# A minibinder against a Marinifilum metallo-hydrolase, mutation by mutation

The starting design was a 93-residue minibinder that laid its β-sheet against helices and loops of an MBL fold metallo-hydrolase from Marinifilum. All structures and binding outcomes here were predicted by modelling, and none was measured.

Target sequence: MEIYNIETGNFMCDGGAMFSVVPKVMWSRKYPSNEDNYCNCAMRSMLVVDGDRKILIDNGTGDKQSEEFFKHQHLNGDANMLDSLMNAGFSADDITDVVFTHLHFDHCGGAVKWNADKSGYELVFKHAQHWVSKQQWENYLNPNIRESDAFFDENIMPIKEAGKLNLVENEGELFPNFKVKIFEGHTPGLMIPVINCNGQEVVFAGDFIPTAANVPVKWLASYDLNPTASLAEKQEFLAEAVEKNAILFFQHDITTECCSLIKTERGVKVDKCFPLSDIK

Starting binder: SRFRYVTMRVKAVKIEDGERIELNGQATVYLLEDNNLYLHARNGLAIYPERVRIQLSDDEADEVLAMSKEEIRELGVKLLRERGYEVESLEPL

This is the structural model for those sequences.
């Protein structure tokens, strides 16, 4: 099995949104912000190559929403998803499976593109099956008012129309050496890949733990719809992950790709940070 | 399968409680396999003034499946008008 970091670009969000009730004087020591209190965030995907399977986990924003919408996201950086795949040695047509952690625009938008004259949409991953949890699909169709503005029909409906969308009902093994956990704290049915990479457990932490600064159980993003569930889920997950010597892969951390974990008197913490390329 | 969807660019307006509510963006009408018909209408900033869900009978769903894309877009316009909108323009997408 081989795993690759696939950069898709950066966006910025408010530091208060990233760290909720944690005071700025505390979180600013752990994560950089600018003079306007914006935190720069990566949109990392992961490519998992295991035999004939080429599995892409999330895929950035794409290009289908208005210029004004993307301006408000403060999109930045030079990364492009297709270029990042090409640098790893793969094209969009090589991808056999796309796994969506959830359907917020910054995770699923890169799977559908405008056609040449912008009269309609085309699949980016023409040969792929696409996977999302049943709970997240149902939440997308009938969302709460807080989350509804994170969803775009053009990001997902072309995939369903093509017959390329599959609903995952239960956590567990989705593919050989590729498990999914399903959580409720961030969004109903958040699907988190847990990969066995040659005997090393690697977790695509996604929006479950968006940055290394969010590893402490109480350090939640304010985007979490159910923070009580997030606290319980993180506590249970991190207790297991440290005992398994799991590595966390951070989707949104601008600096840190991966960390190991260590158990302390005060809970589970970040031990060592390193690039995904150090995992063999 | 009983899945259909149609997307359109829409410009519409209504007055509600003395406030002008503008829809200038995109609407999707879709039918799912459970016979739910949806209208999701948004502005360019992802603000959704309207989300409509209607449970259809098997016969009503069969009628929607038999519609052309243009007929489904007109169904979307009808749903917006029932919500109090004056539809100023509609373009296929």
């Amino acid at each position: 099995m081989e795993i690759y970091n696939i950069e898709t670009g950066n966006f910025m969000c408010d530091g208060g949104a990233m760290f909720s009730v944690v005071p700025k004087v505390m979180w600013s020591r752990k994560y950089p912000s600018n003079e306007d209190n914006y935190c720069n965030c990566a949109m990392r995907s992961m490519l998992v190559v295991d035999g004939d399977r080429k599995i892409l986990i999330d895929n950035g924003t794409g290009d289908k929403q208005s210029e004004e919408f993307f301006k408000h996201q403060h999109l930045n950086g030079d990364a492009n998803m297709l270029d990042s795949l090409m640098n790893a040695g793969f094209s969009a047509d090589d991808i056999t499976d796309v796994v969506f952690t959830h359907l917020h625009f910054d995770h699923c938008g890169g799977a559908v593109k405008w056609n040449a004259d912008k009269s309609g949409y085309e699949l980016v991953f023409k040969h792929a099956q696409h996977w999302v949890s049943k709970q997240q699909w149902e939440n997308y169709l009938n969302p709460n008012i807080r989350e509804s503005d994170a969803f775009f029909d053009e990001n997902i409906m072309p995939i369903k129309e093509a017959g390329k969308l599959n609903l995952v009902e239960n956590e567990g093994e989705l593919f050989p050496n590729f498990k999914v956990k399903i959580f409720e704290g961030h969004t109903p049915g958040l699907m988190i890949p847990v990969i066995n990479c040659n005997g090393q457990e690697v977790v695509f932490a996604g929006d479950f733990i968006p940055t290394a600064a969010n590893v402490p159980v109480k350090w939640l993003a304010s985007y979490d719809l159910n923070p009580t569930a997030s606290l319980a889920e993180k506590q249970e997950f991190l207790a297991e992950a440290v005992e398994k010597n799991a590595i966390l892969f951070f989707q949104h951390d601008i600096t840190t790709e991966c960390c190991s974990l260590i158990k302390t008197e005060r809970g589970v913490k970040v031990d060592k940070c390193f690039p995904l390329s150090d995992i063999k | 399968s009983r899945f259909r969807y149609v997307t359109m660019r829409v410009k519409a307006v209504k007055i509600e409680d003395g406030e002008r509510i503008e829809l200038n963006g995109q609407a999707t009408v879709y039918l799912l396999e459970d016979n739910n018909l949806y209208l999701h209408a948004r502005n360019g900033l992802a603000i959704y003034p309207e989300r409509v869900r209607i449970q259809l009978s098997d016969d009503e769903a069969d009628e929607v499946l038999a519609m052309s894309k243009e007929e489904i877009r007109e169904l979307g316009v009808k749903l917006l008008r029932e919500r109090g909108y004056e539809v100023e323009s509609l373009e296929p997408l």

The binder's third and fourth strands covered target Leu141, Asp153, Glu154 and Met157, a mix of nonpolar and acidic helical residues. Its N-terminal end lay against target Lys160 and Glu161, while the loop after strand 4 reached target Ser66, Glu68 and Phe69. This design was the first running best. Every mutation below was made in the binder.

## 1. Thr28→Lys + Leu93→Ile

Thr28, on strand 3, hydrogen-bonded to and rested against target Asp153, while the C-terminal Leu93 touched target Trp114. In silico, affinity declined sharply relative to the running best, and the pair was dropped. No reliable bound arrangement emerged. Lysine may have been too long for the space despite its complementary charge, but its effect could not be separated from isoleucine's.

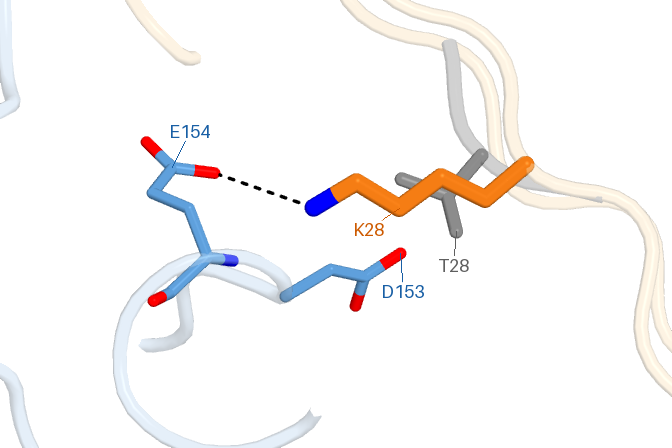
Thr28→Lys is shown near target Asp153 and Glu154, with the old side chain gray, the new one orange and target residues blue. Each close-up shows one of several predicted models, with close polar atoms joined by dashes; the text follows the consensus of the predictions, so the two can differ.

## 2. Phe3→Gln + Arg51→His

Phe3, in the N-terminal loop, lay against target Met157, Lys160 and Glu161. Arg51, on strand 5, touched target Pro143 and hydrogen-bonded to the backbone of target Ser148. All told, this design was predicted to bind far more weakly and was set aside. Its placement was uncertain, though lost nonpolar surface at position 3 or shorter reach at 51 could have contributed.

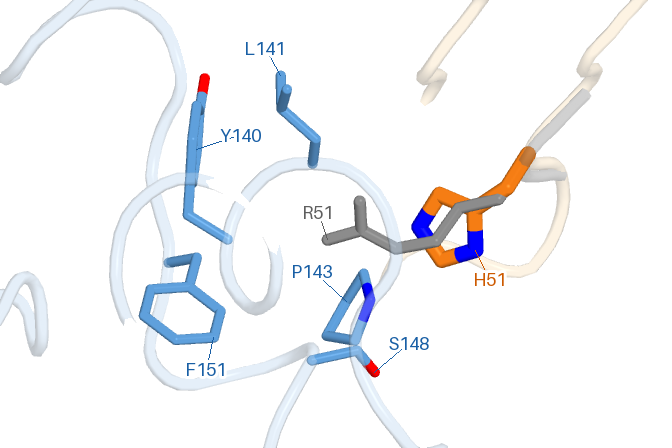
Arg51→His is overlaid on the earlier pose beside target Tyr140, Leu141, Pro143, Ser148 and Phe151.

## 3. Gly44→Ala

The backbone of loop residue Gly44 hydrogen-bonded to target Ser66. With alanine, predicted binding stayed about the same, so glycine remained. Ala44 only grazed target Ser66. Binder Phe3 lost target Met157 and binder His40 lost target Leu141, while binder Ile47 gained contact with target Asp149. These shifts may have roughly balanced.

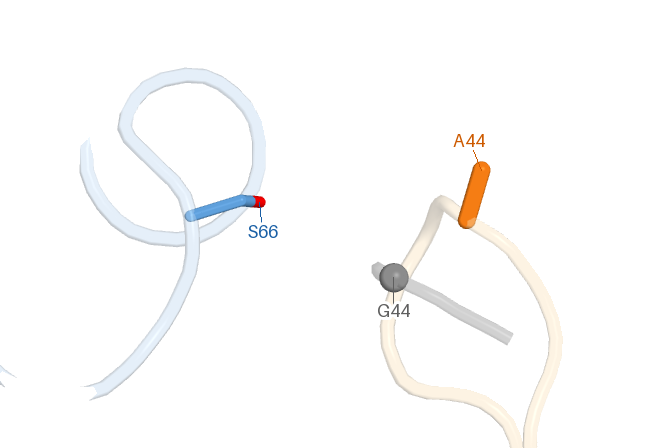
Gly44→Ala is shown beside target Ser66.

## 4. Tyr5→Met + Leu93→Val

Tyr5, on strand 1, rested on target Met157 and Glu161, and Leu93 met target Trp114. With the running best as the baseline, the pair lowered predicted affinity and was not kept. The complex could not be modelled with confidence. Losing the flat ring, shortening the terminal side chain, or both may have loosened the fit.

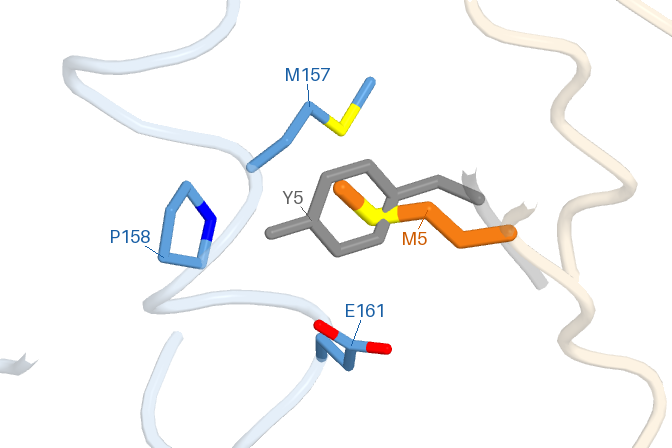
Tyr5→Met is shown with target Met157, Pro158 and Glu161.

## 5. Tyr5→Val + Leu93→Met

This design again replaced the tyrosine over target Met157 and Glu161 and the leucine beside target Trp114. When these mutations were applied, computed binding fell steeply, leaving the start as the running best. There was no dependable pose to inspect. Valine plausibly covered less of the helix than tyrosine, although position 93 may have shared responsibility.

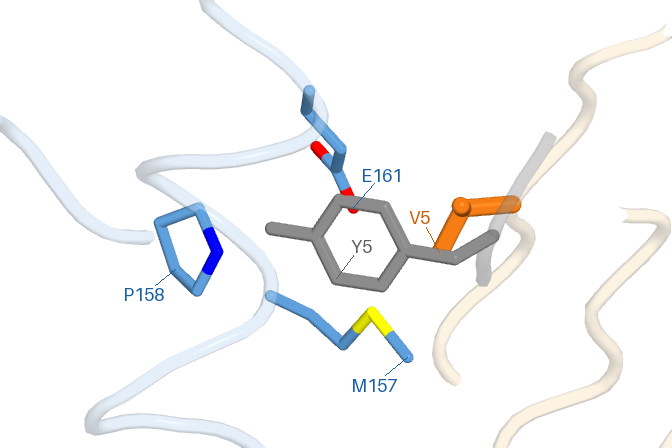
Tyr5→Val is shown with target Met157, Pro158 and Glu161.

## 6. Tyr30→Phe

Tyr30, on strand 3, sat against target Leu141 and Met157. In silico, affinity improved greatly, and this design became the running best. Phe30 touched the same residues, so the contacts alone did not explain the gain. A likely reason was that burying tyrosine's hydroxyl on a nonpolar patch meant stripping it of water, a cost phenylalanine avoided.

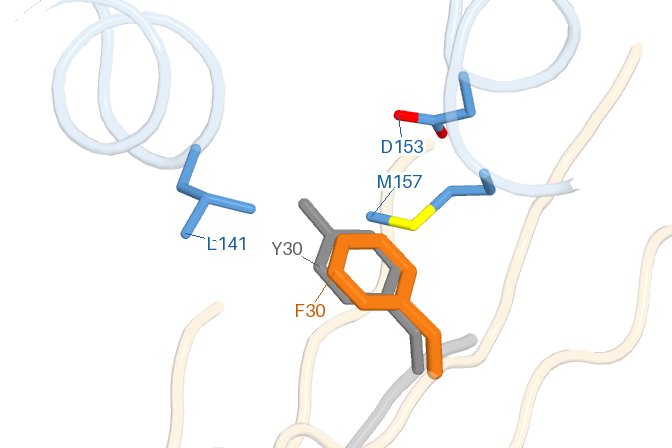
Tyr30→Phe is shown among target Leu141, Asp153 and Met157.

## 7. Phe3→Leu + Pro49→Asn

Phe3 contacted target Met157, Lys160 and Glu161, and Pro49, on strand 5, leaned on target Ser148. All told, the design was predicted to bind more strongly, and both mutations were carried forward. Leu3 kept target Lys160 and Glu161, Asn49 hydrogen-bonded to target Asp149, and binder Leu45 reached target His72. The added polar contact may have helped, but neither mutation was tested alone.

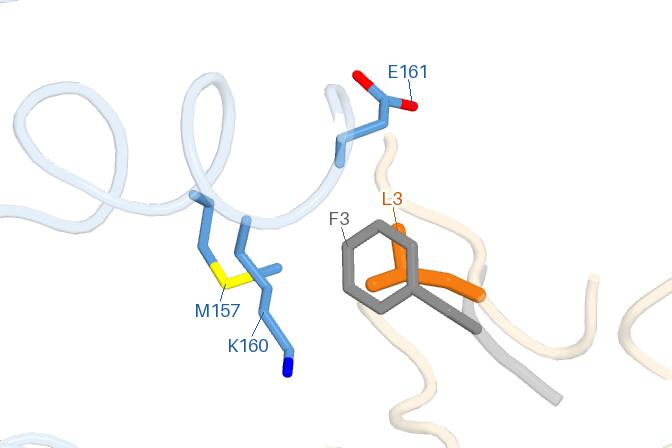
Phe3→Leu is shown beside target Met157, Lys160 and Glu161.

## 8. Leu3→Gln + Arg51→Glu

Leu3 lay along target Lys160 and Glu161, while Arg51 touched target Pro143 and Ser148 and bonded to the latter's backbone. Predicted binding went far down, and the running best stood. Gln3 traded its packing for a hydrogen bond to the backbone of target Lys160. Glu51 kept only target Pro143, and binder Asn49 lost its bond to target Asp149. Glutamate's carboxylate cannot donate a hydrogen bond as arginine does and may have been repelled by this acidic region, though Gln3 could also have hurt.

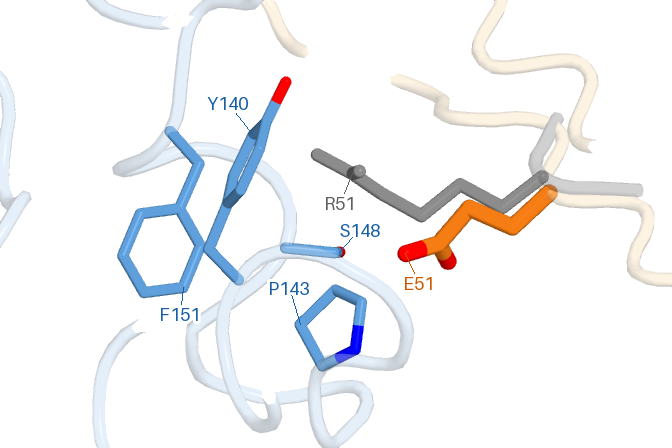
Arg51→Glu is shown with target Tyr140, Pro143, Ser148 and Phe151.

## 9. His40→Glu

His40, on strand 4, pressed against target Asp153 and hydrogen-bonded to it. Against the running best, glutamate lowered modelled affinity severely and was rejected. The binder could not be placed reliably, but putting one carboxylate next to another probably replaced a hydrogen bond with repulsion.

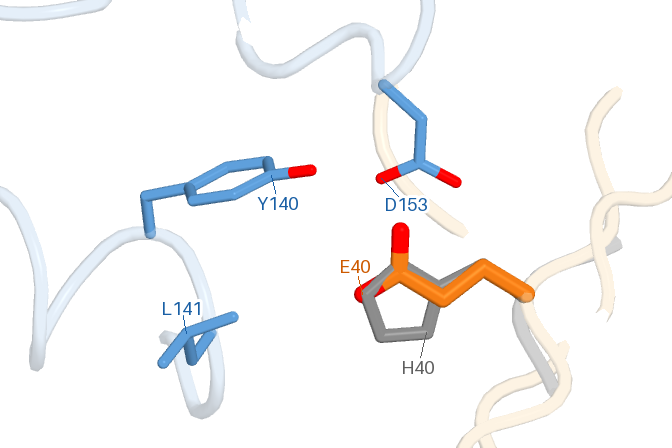
His40→Glu is overlaid on the earlier pose near target Tyr140, Leu141 and Asp153.

## 10. Leu3→Lys

Leu3 rested on target Lys160 and Glu161. When lysine replaced it, expected binding went down, so leucine stayed. Lys3 hardly reached either residue, and binder Arg51 lost its packing against target Ser148. No salt bridge formed with target Glu161, suggesting that nonpolar contact with the stems of these charged side chains was worth more than an added charge.

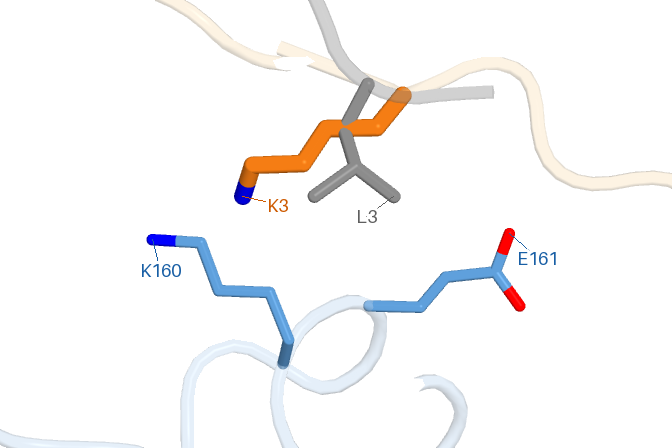
Leu3→Lys is shown beside target Lys160 and Glu161.

## 11. Thr7→Pro + Thr28→Ser

Thr7, on strand 1, touched target Tyr121, and Thr28 both packed against and hydrogen-bonded to target Asp153. In silico, affinity improved, making this design the running best. Pro7 still met target Tyr121, and Ser28 kept the hydrogen bond without the packing. Proline's ring may have suited the aromatic partner, or losing a methyl may have eased crowding at the aspartate; the credit could not be divided.

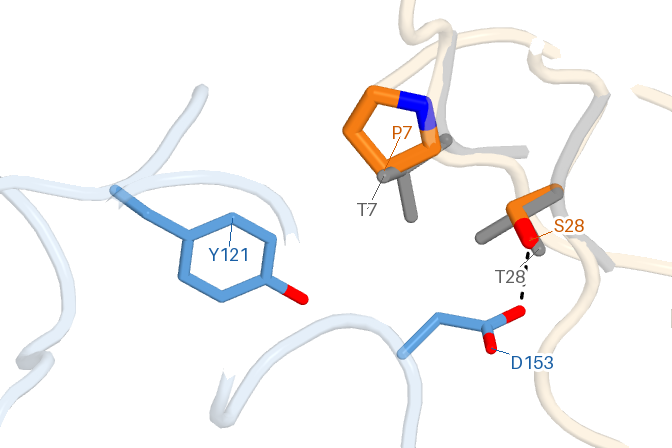
Thr7→Pro + Thr28→Ser are shown with target Tyr121 and Asp153.

## 12. Tyr5→Arg + Arg51→Met

Tyr5 covered target Met157, Pro158 and Glu161, and Arg51 engaged target Pro143 and Ser148. All told, this design was predicted to bind much more weakly and was discarded. Arg5 formed a salt bridge with target Glu161 but lost target Pro158, while Met51 kept arginine's packing without its bond to the target backbone. Binder His40 gained a bond to the backbone of target Leu141, but binder Pro7 lost target Tyr121, and binder Leu32 lost target Trp137 and Met157. The new polar contacts apparently could not repay these losses.

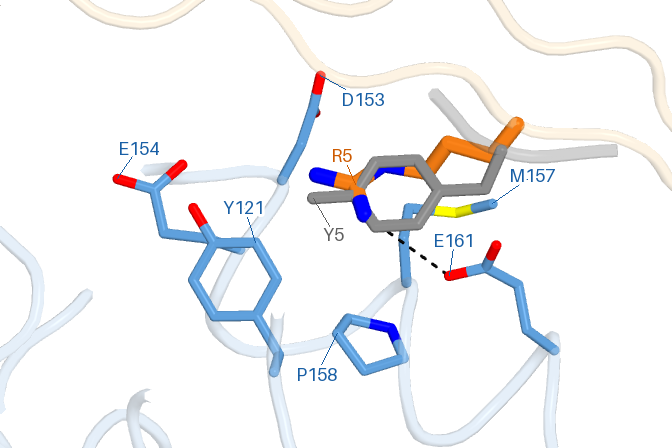
Tyr5→Arg is shown with target Tyr121, Asp153, Glu154, Met157, Pro158 and Glu161.

## 13. Phe30→Met

Phe30 lay on target Leu141 and Met157. With methionine, computed binding roughly stayed put, and phenylalanine was retained. Met30 touched target Asp153 and Met157, and binder Tyr5 also reached that aspartate. Together with design 6, this suggested that the position favored nonpolar bulk without requiring a ring.

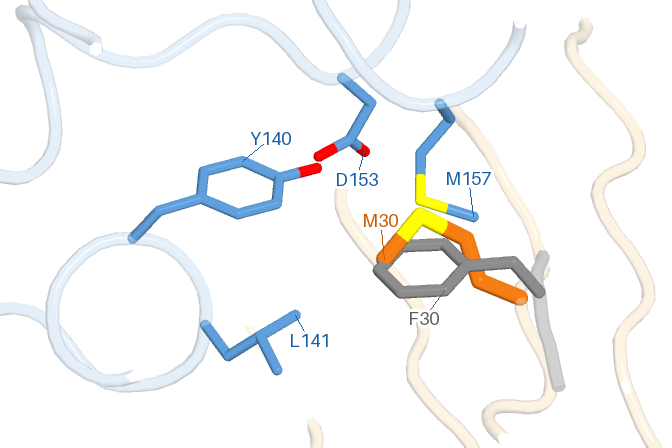
Phe30→Met is shown among target Tyr140, Leu141, Asp153 and Met157.

## 14. Leu45→Met

Loop residue Leu45 contacted Glu68 and His72 on a target helix. With the running best as the baseline, methionine kept predicted affinity about level and was not adopted. Met45 had the same partners, so the similarly sized nonpolar side chains seemed interchangeable.

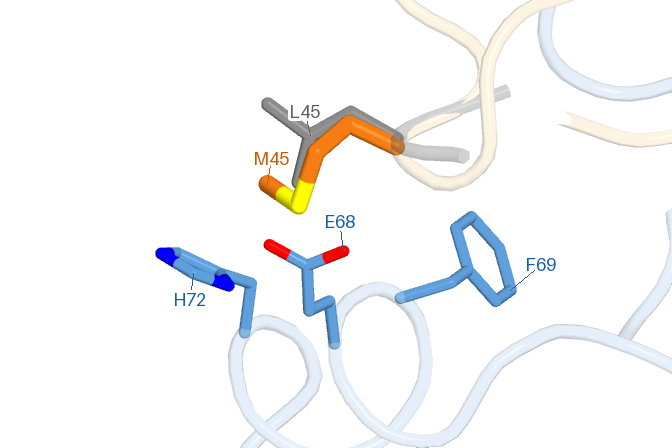
Leu45→Met is shown beside target Glu68, Phe69 and His72.

## 15. Glu33→Trp + His40→Arg

Loop residue Glu33 formed a salt bridge with target Lys160, and His40 hydrogen-bonded to target Asp153. When both were replaced, modelled binding went down, and the running best held. Trp33 found no lasting partner. Arg40 formed a salt bridge with target Asp153, touched target Leu141 and bonded to the backbones of target Tyr140 and Leu141, while binder Phe30 also met the aspartate. The lost bridge at position 33, or the cost of accommodating arginine, may have outweighed these gains.

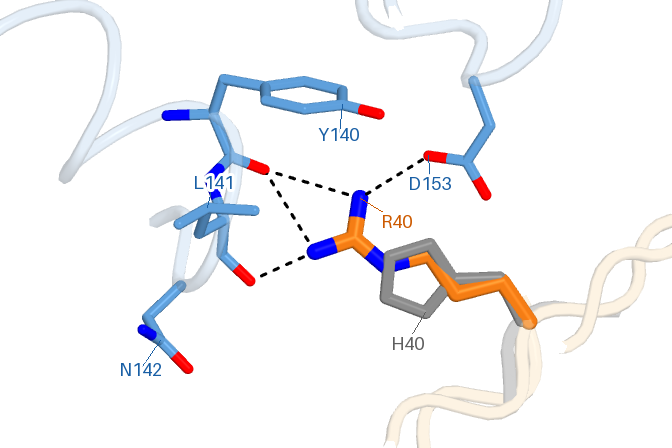
His40→Arg is shown with target Tyr140, Leu141, Asn142 and Asp153.

## 16. Pro7→Leu + Leu32→Val

Pro7 touched target Tyr121, and Leu32, on strand 3, nestled among target Trp137, Leu141 and Met157. In silico, affinity declined steeply, and neither mutation was kept. Leu7 still met target Tyr121 and binder Ser28 gained packing against target Asp153, but Val32 no longer reached target Trp137. Valine may have underfilled the patch, although replacing proline could also have mattered.

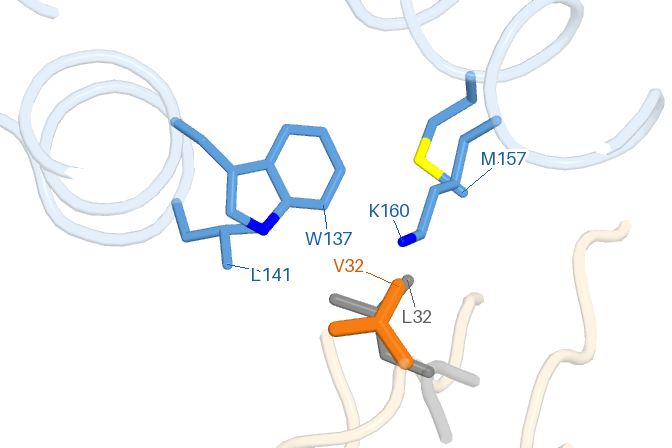
Leu32→Val is shown among target Trp137, Leu141, Met157 and Lys160.

## 17. Leu32→Phe + Glu33→Leu

Leu32 contacted target Trp137, Leu141 and Met157, while Glu33 paired with target Lys160. All told, the design was predicted to bind far more weakly and was not carried forward. Phe32 kept leucine's partners and added target Lys160, whereas Leu33 made no stable contact. Binder Arg9 bonded to the backbone of target Lys118, and binder Arg53 touched target Asn142. Crowding by the ring, loss of the salt bridge, or both could have caused the drop.

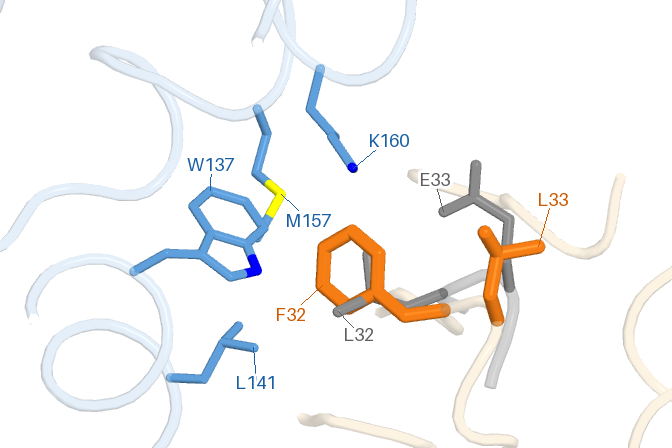
Leu32→Phe + Glu33→Leu are shown with target Trp137, Leu141, Met157 and Lys160.

## The overall best and what this target favored

Design 11 was the overall best, combining Phe3→Leu + Thr7→Pro + Thr28→Ser + Tyr30→Phe + Pro49→Asn. It was predicted to bind far better than the start, with a confidently modelled interface.

Final binder: SRLRYVPMRVKAVKIEDGERIELNGQASVFLLEDNNLYLHARNGLAIYNERVRIQLSDDEADEVLAMSKEEIRELGVKLLRERGYEVESLEPL

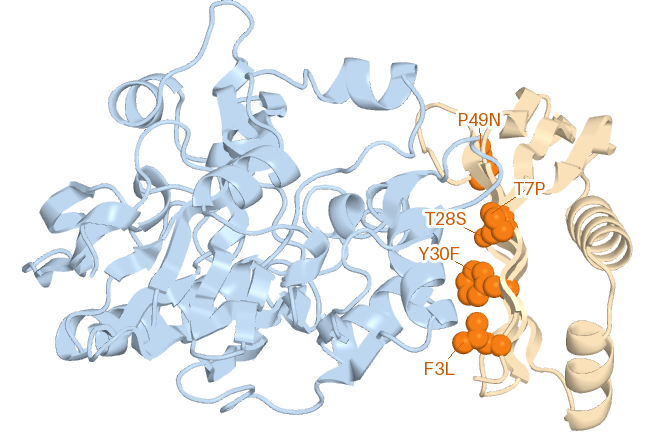
The final complex is shown with the target pale blue, the binder pale orange and side chains that differ from the start as orange spheres.

The predictions favored a nonpolar centre over target Trp137, Leu141 and Met157. The clearest evidence was at binder position 30, where phenylalanine or methionine was preferred to tyrosine. Leucine at 3 outperformed lysine, and leucine or methionine served at 45. Paired mutations pointed, less firmly, to leucine at 32, tyrosine at 5 and proline at 7.

Around that centre, the predictions favored well-placed polar partners: binder Ser28 and His40 for target Asp153, binder Glu33 for target Lys160, and binder Arg51 for the backbone of target Ser148. Of these, only position 40 was tested alone. Binder Asn49's bond to target Asp149 was absent from the final model, leaving its role uncertain.

The predictions argued against an acid facing target Asp153 and, more tentatively, against lysine at 28, resizing Leu32, or giving up Tyr5, Glu33 or Arg51. Extra contacts gave no assurance of stronger predicted binding when they came at the expense of existing ones.